An antibody facing an exposed patch of β-strands and loops has a mixed chemical problem to solve. It must cover hydrophobic side chains while compensating the nearby charges and backbone groups for the water they lose. Here that patch belongs to the tRNA-binding domain of the phenylalanine–tRNA ligase beta subunit from Xanthomonas axonopodis pv. citri.

Target sequence: GESLGQVVVARIVEAVRHPEADRLQVCSVDAGQGELMQIVCGAPNARAGLVAPLALVGAKIGELTITAAKLRGVASNGMLCSAKELGLDSDASGLFELPDDAPVGQALA

Starting antibody Fv: VH: QVQLQESGPGLVKPSETLSLTCTVSGFSFGFLVWHWVRQAPGKGLEWLGVIFATGFANYNTPFTSRLTISVDTSKNQFSLKLSSVTAADTAVYYCARSEDGALDHWGQGTLVTVSS VL: EIVLTQSPDFQSVTPKEKVTITCRASQSVRKLLHWYQQKPDQSPKLLIKHATTLESGIPSRFSGSGSGTDFTLTINSLEAEDAATYYCQQSFSTPRTFGQGTKLEIK

Predicted complex (target, then binder):
């Protein structure tokens, strides 16, 4: 199958500072999965309204398999991705920004 | 369409706990983000905090020790408890929702007076 | 925390005039700046989201501009029902903050 089939277009609905970690945000994310997903994210460009790739639980990003986890005590149910994590280039400085009208929920494969 | 309605006692004694519930009608409670905002008489708007449908909440800094926001998704409700109230907590309390950072729907507001 | 400073605090205006209200943020909020109208004894109502996007149902005489730290709400031909207090609000960082408000009254 295609390696990015579990990576979907997602929109950050809200991003709020993590109570235990100044460099992390707790994001509420629409990924077309029925309900908003909670994702903890350290990327500096993570903000409300941003459309970005989301690796669902079970997705393989390089050698990493995405799992449901807690980051500093806050649940995270997927991973918002940079261009490096998608294998598009070496840039890992922030989330890969997709067009504002990209179809939320659609696979990137 | 989404409609928000605040409910709870309008009079609370000093040192006690102010408790309010926002009931949301319409669909999509799990697709949105929920906020509390207040406005003291004659004053501006003050953001109190936010809650996600997952139960994750975050509070404005002066309130972190006294404020609890909670959610009951089965009832389409989210609630506010503010402990140890004083006259300074007298205000109109609004619940509101956001989808993209903007507070696009607001309840009608409920006045809570803190008085002996 | 990001402080939003509105100008003016108060303005007495004549119908059909153009009105401009400004909001200055203490640090960049990019375009995550929203405008609300609050009439006496009513809840706030969203007018403009993301600095420039007019909310559905809001008259076209309202417009917004700006990004970063400097933002403007414009009412191009004031109507009597526009007498209200106007607030800016940022959603860029936690805590969310509002400007102090601008009250418009009809002469």
């Amino acid at each position: 199958g295609e390696s990015l089939g579990q990576v979907v277009v997602a929109r950050i609905v809200e991003a709020v500072r993590h109570p235990e970690a100044d460099r992390l945000q707790v994001c509420s994310v629409d990924a077309g999965q029925g309900e908003l997903m909670q994702i903890v994210c350290g990327a500096p460009n993570a903000r409300a309204g941003l459309v970005a790739p989301l690796a669902l639980v079970g997705a393989k990003i390089g050698e990493l398999t995405i799992t449901a986890a807690k980051l500093r005590g806050v649940a995270s149910n997927g991973m918002l991705c940079s261009a490096k994590e998608l294998g598009l280039d070496s840039d890992a400085s922030g989330l890969f920004e997709l067009p504002d009208d990209a179809p939320v929920g659609q696979a990137l494969a | 369409q989404v409609q928000l309605q605040e409910s709870g006692p309008g009079l609370v004694k000093p040192s006690e706990t102010l408790s309010l519930t926002c009931t949301v009608s319409g669909f999509s409670f799990g697709f949105l983000v929920w906020h509390w905002v207040r406005q003291a008489p004659g004053k501006g708007l003050e953001w109190l905090g936010v809650i996600f449908a997952t139960g994750f909440a975050n509070y404005n800094t002066p309130f972190t020790s006294r404020l609890t926001i909670s959610v009951d998704t089965s009832k389409n409700q989210f609630s506010l408890k503010l402990s140890s109230v004083t006259a300074a907590d007298t205000a109109v309390y609004y619940c509101a929702r956001s989808e993209d950072g903007a507070l696009d729907h607001w309840g009608q507001g409920t006045l809570v007076t803190v008085s002996s | 925390e990001i402080v939003l400073t509105q100008s003016p605090d108060f303005q007495s205006v004549t119908p059909k005039e153009k009105v401009t209200i400004t909001c200055r943020a203490s640090q960049s909020v990019r375009k995550l700046l929203h405008w609300y109208q609050q009439k006496p004894d009513q809840s706030p109502k969203l007018l403009i989201k993301h600095a420039t996007t007019l909310e559905s149902g809001i008259p076209s005489r309202f417009s917004g501009s700006g990004s970063g730290t400097d933002f403007t709400l414009t009412i191009n031909s004031l109507e009597a029902e526009d007498a209200a207090t106007y607030y800016c609000q940022q959603s860029f960082s936690t805590p969310r903050t509002f400007g102090q408000g601008t009250k418009l009254e009809i002469k």

All structures, and all verdicts on whether a mutation strengthens, weakens or maintains binding, are computed rather than measured. Numbering is sequential along each chain. Antibody residues are labelled heavy or light, and the other numbered residues are the target's.

## Candidate 1: heavy 32 and 98

Heavy Leu32→Phe in CDR-H1 and heavy Ser98→Tyr in CDR-H3 are together predicted to be neutral. Phenylalanine, like leucine, only grazes target Leu36. Tyrosine keeps serine's hydrogen bond to Glu14 and adds packing there, without evident net benefit. The start remains the running best.

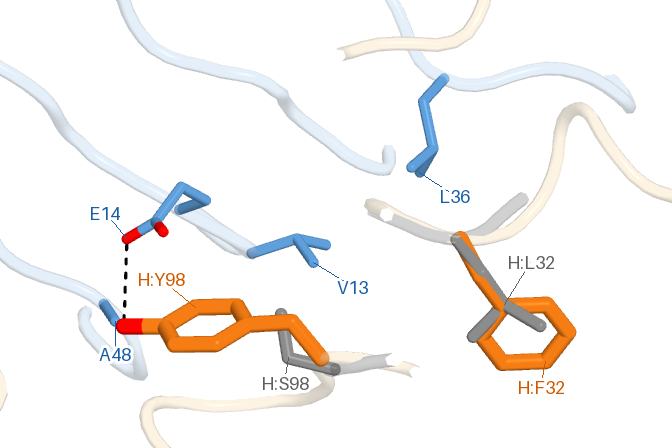
Heavy Leu32→Phe and Ser98→Tyr, with old side chains gray, new ones orange, and target residues including Glu14 and Leu36 blue. Throughout, dashed lines are the polar contacts of just the one model drawn; the text follows the consensus of the predictions, so the two can differ.

## Candidate 2: heavy 56

Heavy Phe56→Ile, in CDR-H2, is predicted to bind far worse. The ring covers a hydrophobic patch of target Val16, Pro19, Val26 and Val74. Isoleucine probably cannot span it, though the mutant has no reliable pose to confirm this.

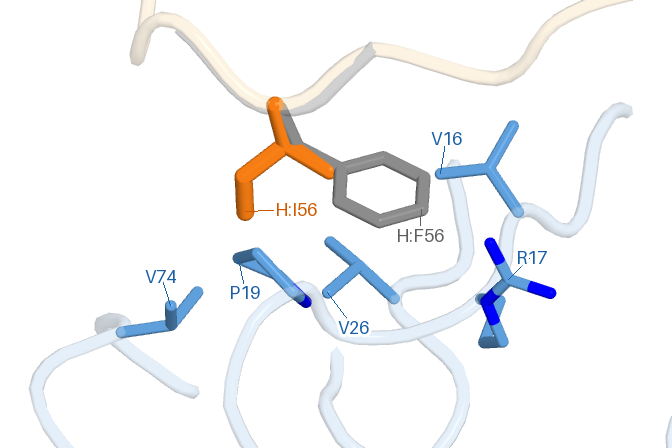
Heavy Phe56→Ile near target Val16, Pro19, Val26 and Val74, with the old binder overlaid on the new pose.

## Candidate 3: heavy 30 and 99

With heavy Gly30→Lys in CDR-H1 and heavy Glu99→Met in CDR-H3, the modelled interface improves greatly. Lysine keeps glycine's backbone hydrogen bond with target Leu36, packs against Glu35 and forms a salt bridge with it. Methionine, like glutamate, only brushes Val13, but neighbouring heavy Asp100 gains a salt bridge to Arg11 and a backbone hydrogen bond with Val13. Either mutation could be responsible, and both enter the running best.

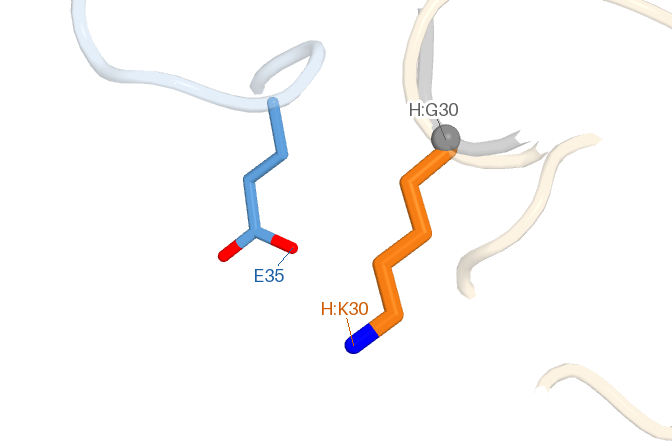
Heavy Gly30→Lys beside target Glu35.

## Candidate 4: heavy 56 and 58

Pairing heavy Phe56→Ile with heavy Asn58→Ala in CDR-H2 is expected to hurt badly. Isoleucine reaches target Val26 and Val74 but gives up Val16 and Pro19. Alanine still touches Val16 but cannot make asparagine's hydrogen bond to the Arg17 backbone. Isoleucine's earlier showing suggests it could explain much of the loss.

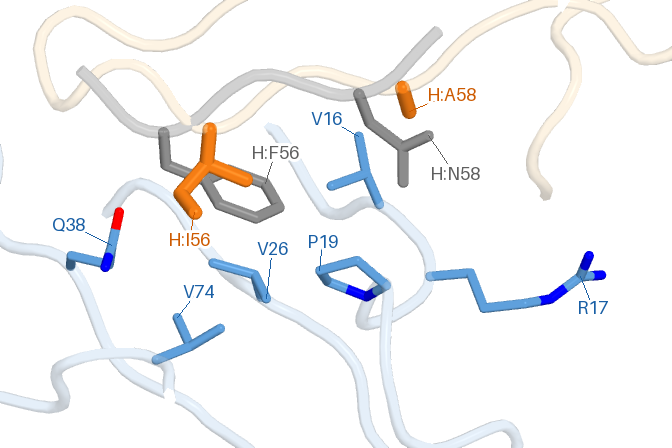
Heavy Phe56→Ile and Asn58→Ala with target Val16, Arg17, Pro19, Val26 and Val74.

## Candidate 5: heavy 33

The predicted effect of heavy Val33→Ala, in CDR-H1, is strongly negative. Both side chains rest against target Glu14, but heavy Ser98 loses its packing there and heavy Lys30 loses its salt bridge to Glu35. Despite some gains elsewhere, this suggests that valine's bulk helps position its neighbours.

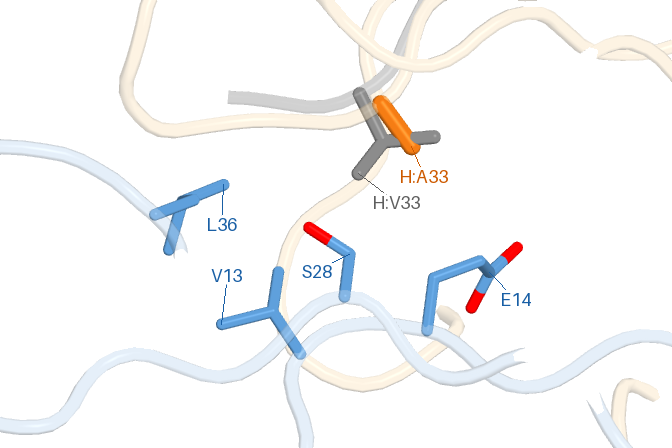
Heavy Val33→Ala among target Val13, Glu14, Ser28 and Leu36.

## Candidate 6: heavy 52 and 99

Heavy Phe52→Ser with heavy Met99→Phe is predicted to be highly deleterious. The original CDR-H2 ring lies across target Val16, Val26, Cys27, Ser28 and Gln38, whereas the methionine hardly meets the target. Losing that ring is the likelier cause, but the mutations are not tested apart and this candidate cannot be placed reliably.

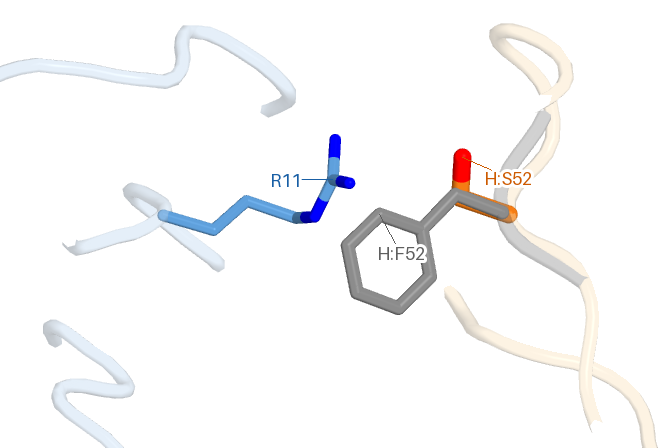
Heavy Phe52→Ser and target Arg11, with the old binder overlaid on the new pose.

## Candidate 7: heavy 58

Heavy Asn58→Gln is predicted to bind worse. The longer amide retains both the packing on target Val16 and the hydrogen bond to the Arg17 backbone, so local contacts do not explain the drop. The loss of heavy Asp100's salt bridge to Arg11 may contribute.

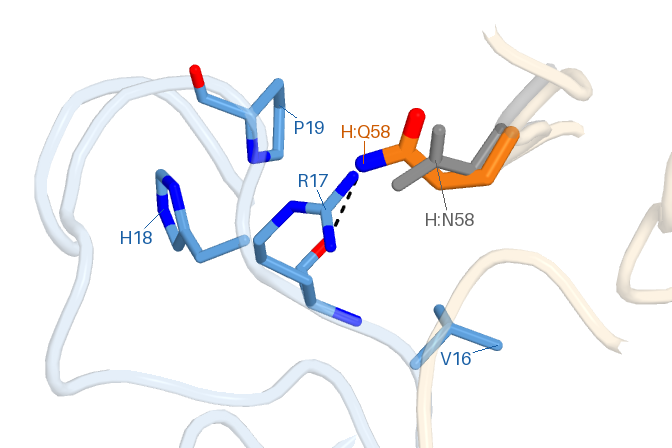
Heavy Asn58→Gln alongside target Val16, Arg17, His18 and Pro19.

## Candidate 8: heavy 54 and 56

The modelled interface deteriorates sharply with heavy Thr54→Ser and heavy Phe56→Ile. In the running best, this CDR-H2 threonine packs against target Gln38 and hydrogen-bonds to it. The mutant yields no trustworthy pose, and since removing the ring may suffice for the loss, serine's effect stays unknown.

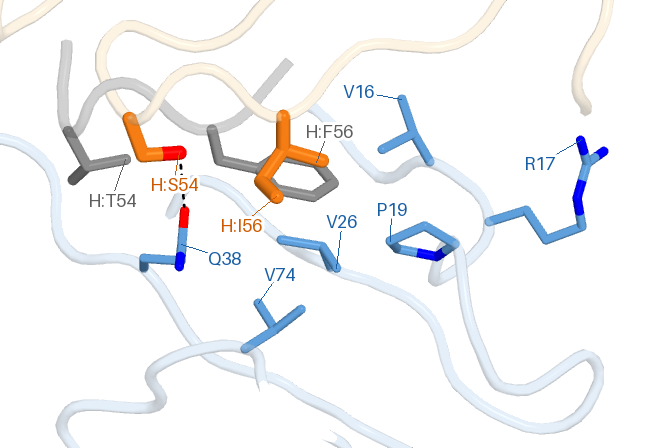
Heavy Thr54→Ser and Phe56→Ile near target Pro19, Val26, Gln38 and Val74.

## Candidate 9: light 96

Light Arg96→Trp, in CDR-L3, is expected to hurt. Arginine forms a salt bridge with target Glu14 and a hydrogen bond to the Ala15 backbone, while tryptophan merely leans on Glu14. The CDR-H3 backbone supplies new hydrogen bonds to that glutamate, but these apparently cannot replace a complementary charge.

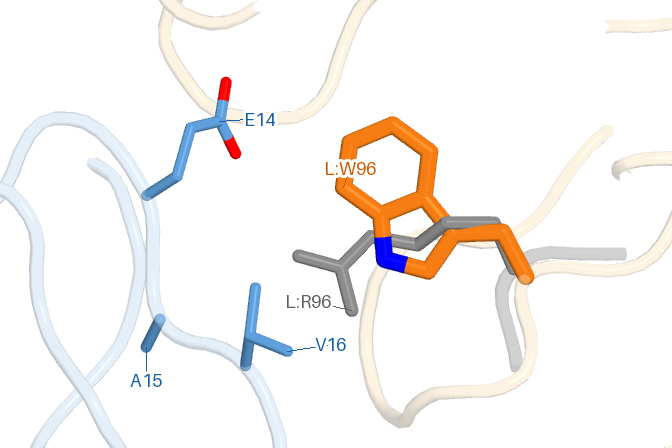
Light Arg96→Trp facing target Glu14, Ala15 and Val16.

## Candidate 10: light 94

Light Thr94→Trp, also in CDR-L3, has a strongly negative predicted effect. Threonine nestles against target Val16 and Arg17 and hydrogen-bonds with the latter. A bulky indole plausibly crowds this close approach, although the mutant's placement is too uncertain to tell.

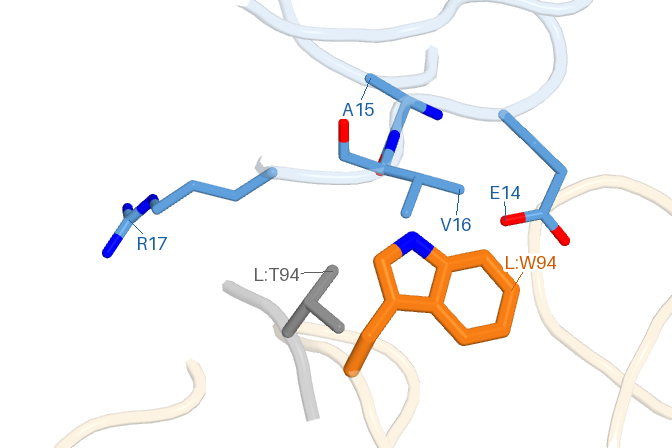
Light Thr94→Trp beside target Glu14 through Arg17.

## Candidate 11: an amide at light 92

Light Phe92→Gln, in CDR-L3, is predicted to be neutral. Neither side chain holds a lasting contact with the target in this background, so the ring seems dispensable. The running best keeps phenylalanine.

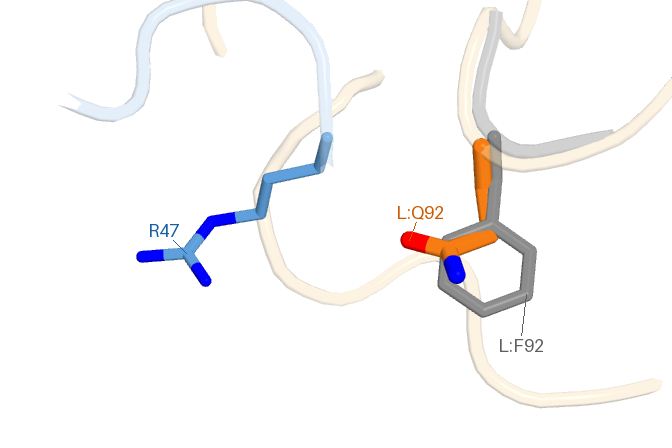
Light Phe92→Gln near target Arg47.

## Candidate 12: a base at light 92

Light Phe92→Arg is predicted to be deleterious. Arginine adds a hydrogen bond to the target Pro44 backbone, but contacts slip elsewhere, including heavy Gly101's backbone hydrogen bond with Val13. Placing a positive charge near target Arg47 may also cost more than the new bond returns.

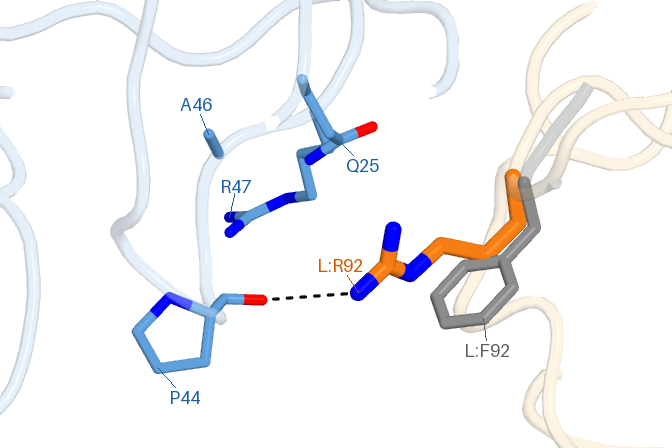
Light Phe92→Arg with target Gln25, Pro44, Ala46 and Arg47.

## Candidate 13: heavy 31

Heavy Phe31→Arg, in CDR-H1, is expected to help slightly. Packing against target Asp30, Gly34 and Glu35 gives way to a hydrogen bond to the Gly34 backbone, while heavy Asp100 loses its salt bridge to Arg11. Arginine may suit these acidic surroundings better than a nonpolar ring does. It joins the running best.

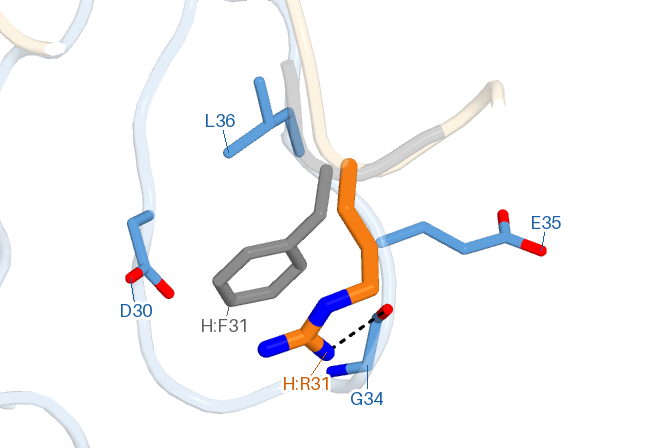
Heavy Phe31→Arg beside target Asp30, Gly34, Glu35 and Leu36.

## Candidate 14: valine at heavy 56

Heavy Phe56→Val is predicted to bind worse. Of the hydrophobic patch, valine reaches only target Val26, and heavy Asn58 loses its hydrogen bond to Arg17. Being nonpolar appears insufficient without the ring's breadth.

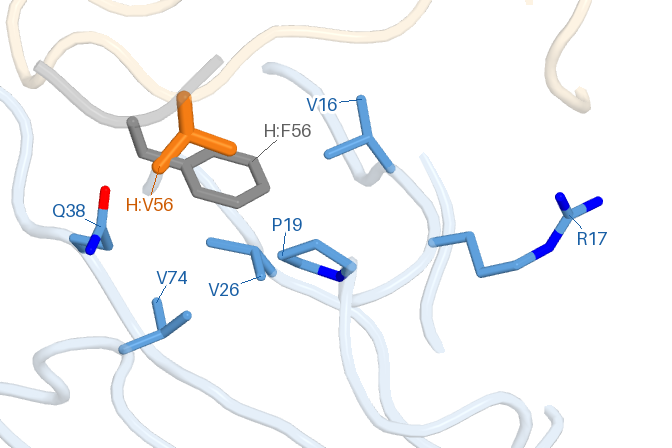
Heavy Phe56→Val near target Val16, Pro19, Val26 and Val74.

## Candidate 15: heavy 56 and light 92

Combining heavy Phe56→Met with light Phe92→Gln has a negative predicted effect. Methionine covers target Pro19, Val26 and Val74 but misses Val16, and heavy Asn58 again loses its bond to Arg17. Glutamine only skims Arg47, against which light Phe92 packs in the running best. Since glutamine looked neutral earlier, methionine is the more probable cause.

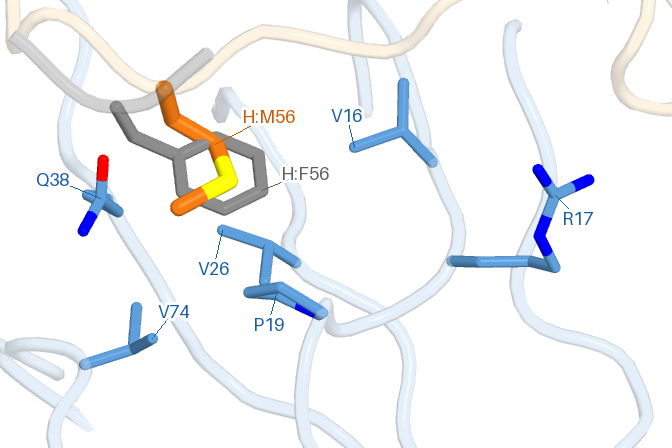
Heavy Phe56→Met near target Val16, Pro19, Val26 and Val74.

## Candidate 16: an acid at light 92

Light Phe92→Asp is predicted to bind slightly better. Aspartate gives up the packing on target Arg47 and makes no persistent contact itself, while heavy Asp100 regains its salt bridge to Arg11. Longer-range electrostatics near Arg47 would fit the trend here, with arginine unfavorable, glutamine neutral and aspartate mildly favorable. The mutation is carried forward.

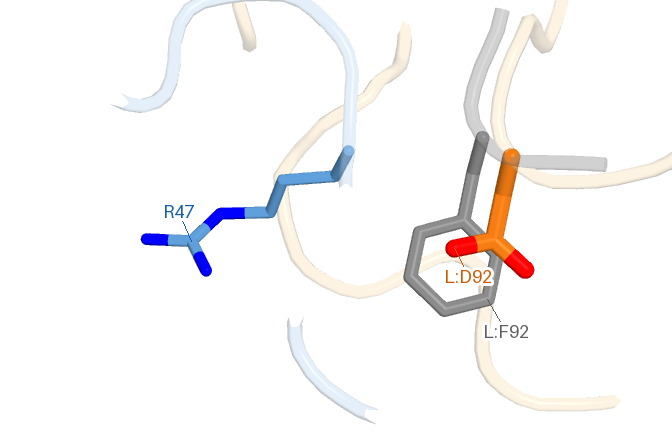
Light Phe92→Asp near target Arg47.

## What this target wants

Candidate 16 ranks best overall and is predicted to bind far better than the start, with a confidently modelled interface. It carries heavy Gly30→Lys, Phe31→Arg and Glu99→Met, plus light Phe92→Asp.

Final sequence: VH: QVQLQESGPGLVKPSETLSLTCTVSGFSFKRLVWHWVRQAPGKGLEWLGVIFATGFANYNTPFTSRLTISVDTSKNQFSLKLSSVTAADTAVYYCARSMDGALDHWGQGTLVTVSS VL: EIVLTQSPDFQSVTPKEKVTITCRASQSVRKLLHWYQQKPDQSPKLLIKHATTLESGIPSRFSGSGSGTDFTLTINSLEAEDAATYYCQQSDSTPRTFGQGTKLEIK

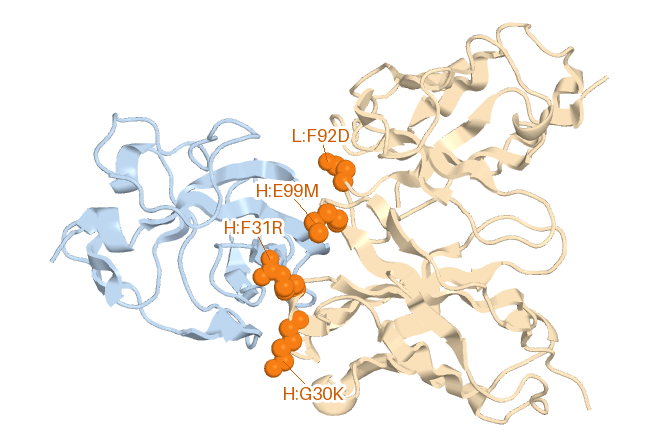
The whole final complex, target pale blue and binder pale orange, with side chains that differ from the start as orange spheres.

The predictions favor broad aromatic cover over the target's hydrophobic patch: phenylalanine at heavy 56 and probably at heavy 52. Around target Glu14, they favor valine at heavy 33 for packing and arginine at light 96 for charge pairing. Compact polar side chains, heavy Asn58 and light Thr94, suit the exposed backbone of Arg17.

At the edges, complementary charge appears useful. Heavy Lys30 pairs with Glu35, though its predicted benefit is inseparable from that of heavy Met99, and heavy Asp100 pairs with Arg11. Heavy Arg31 and light Asp92 each bring a small predicted gain.

The predictions argue against aliphatic replacements at heavy 56, shrinking heavy 33, lengthening heavy 58, tryptophan at light 94 or 96, and a positive charge at light 92.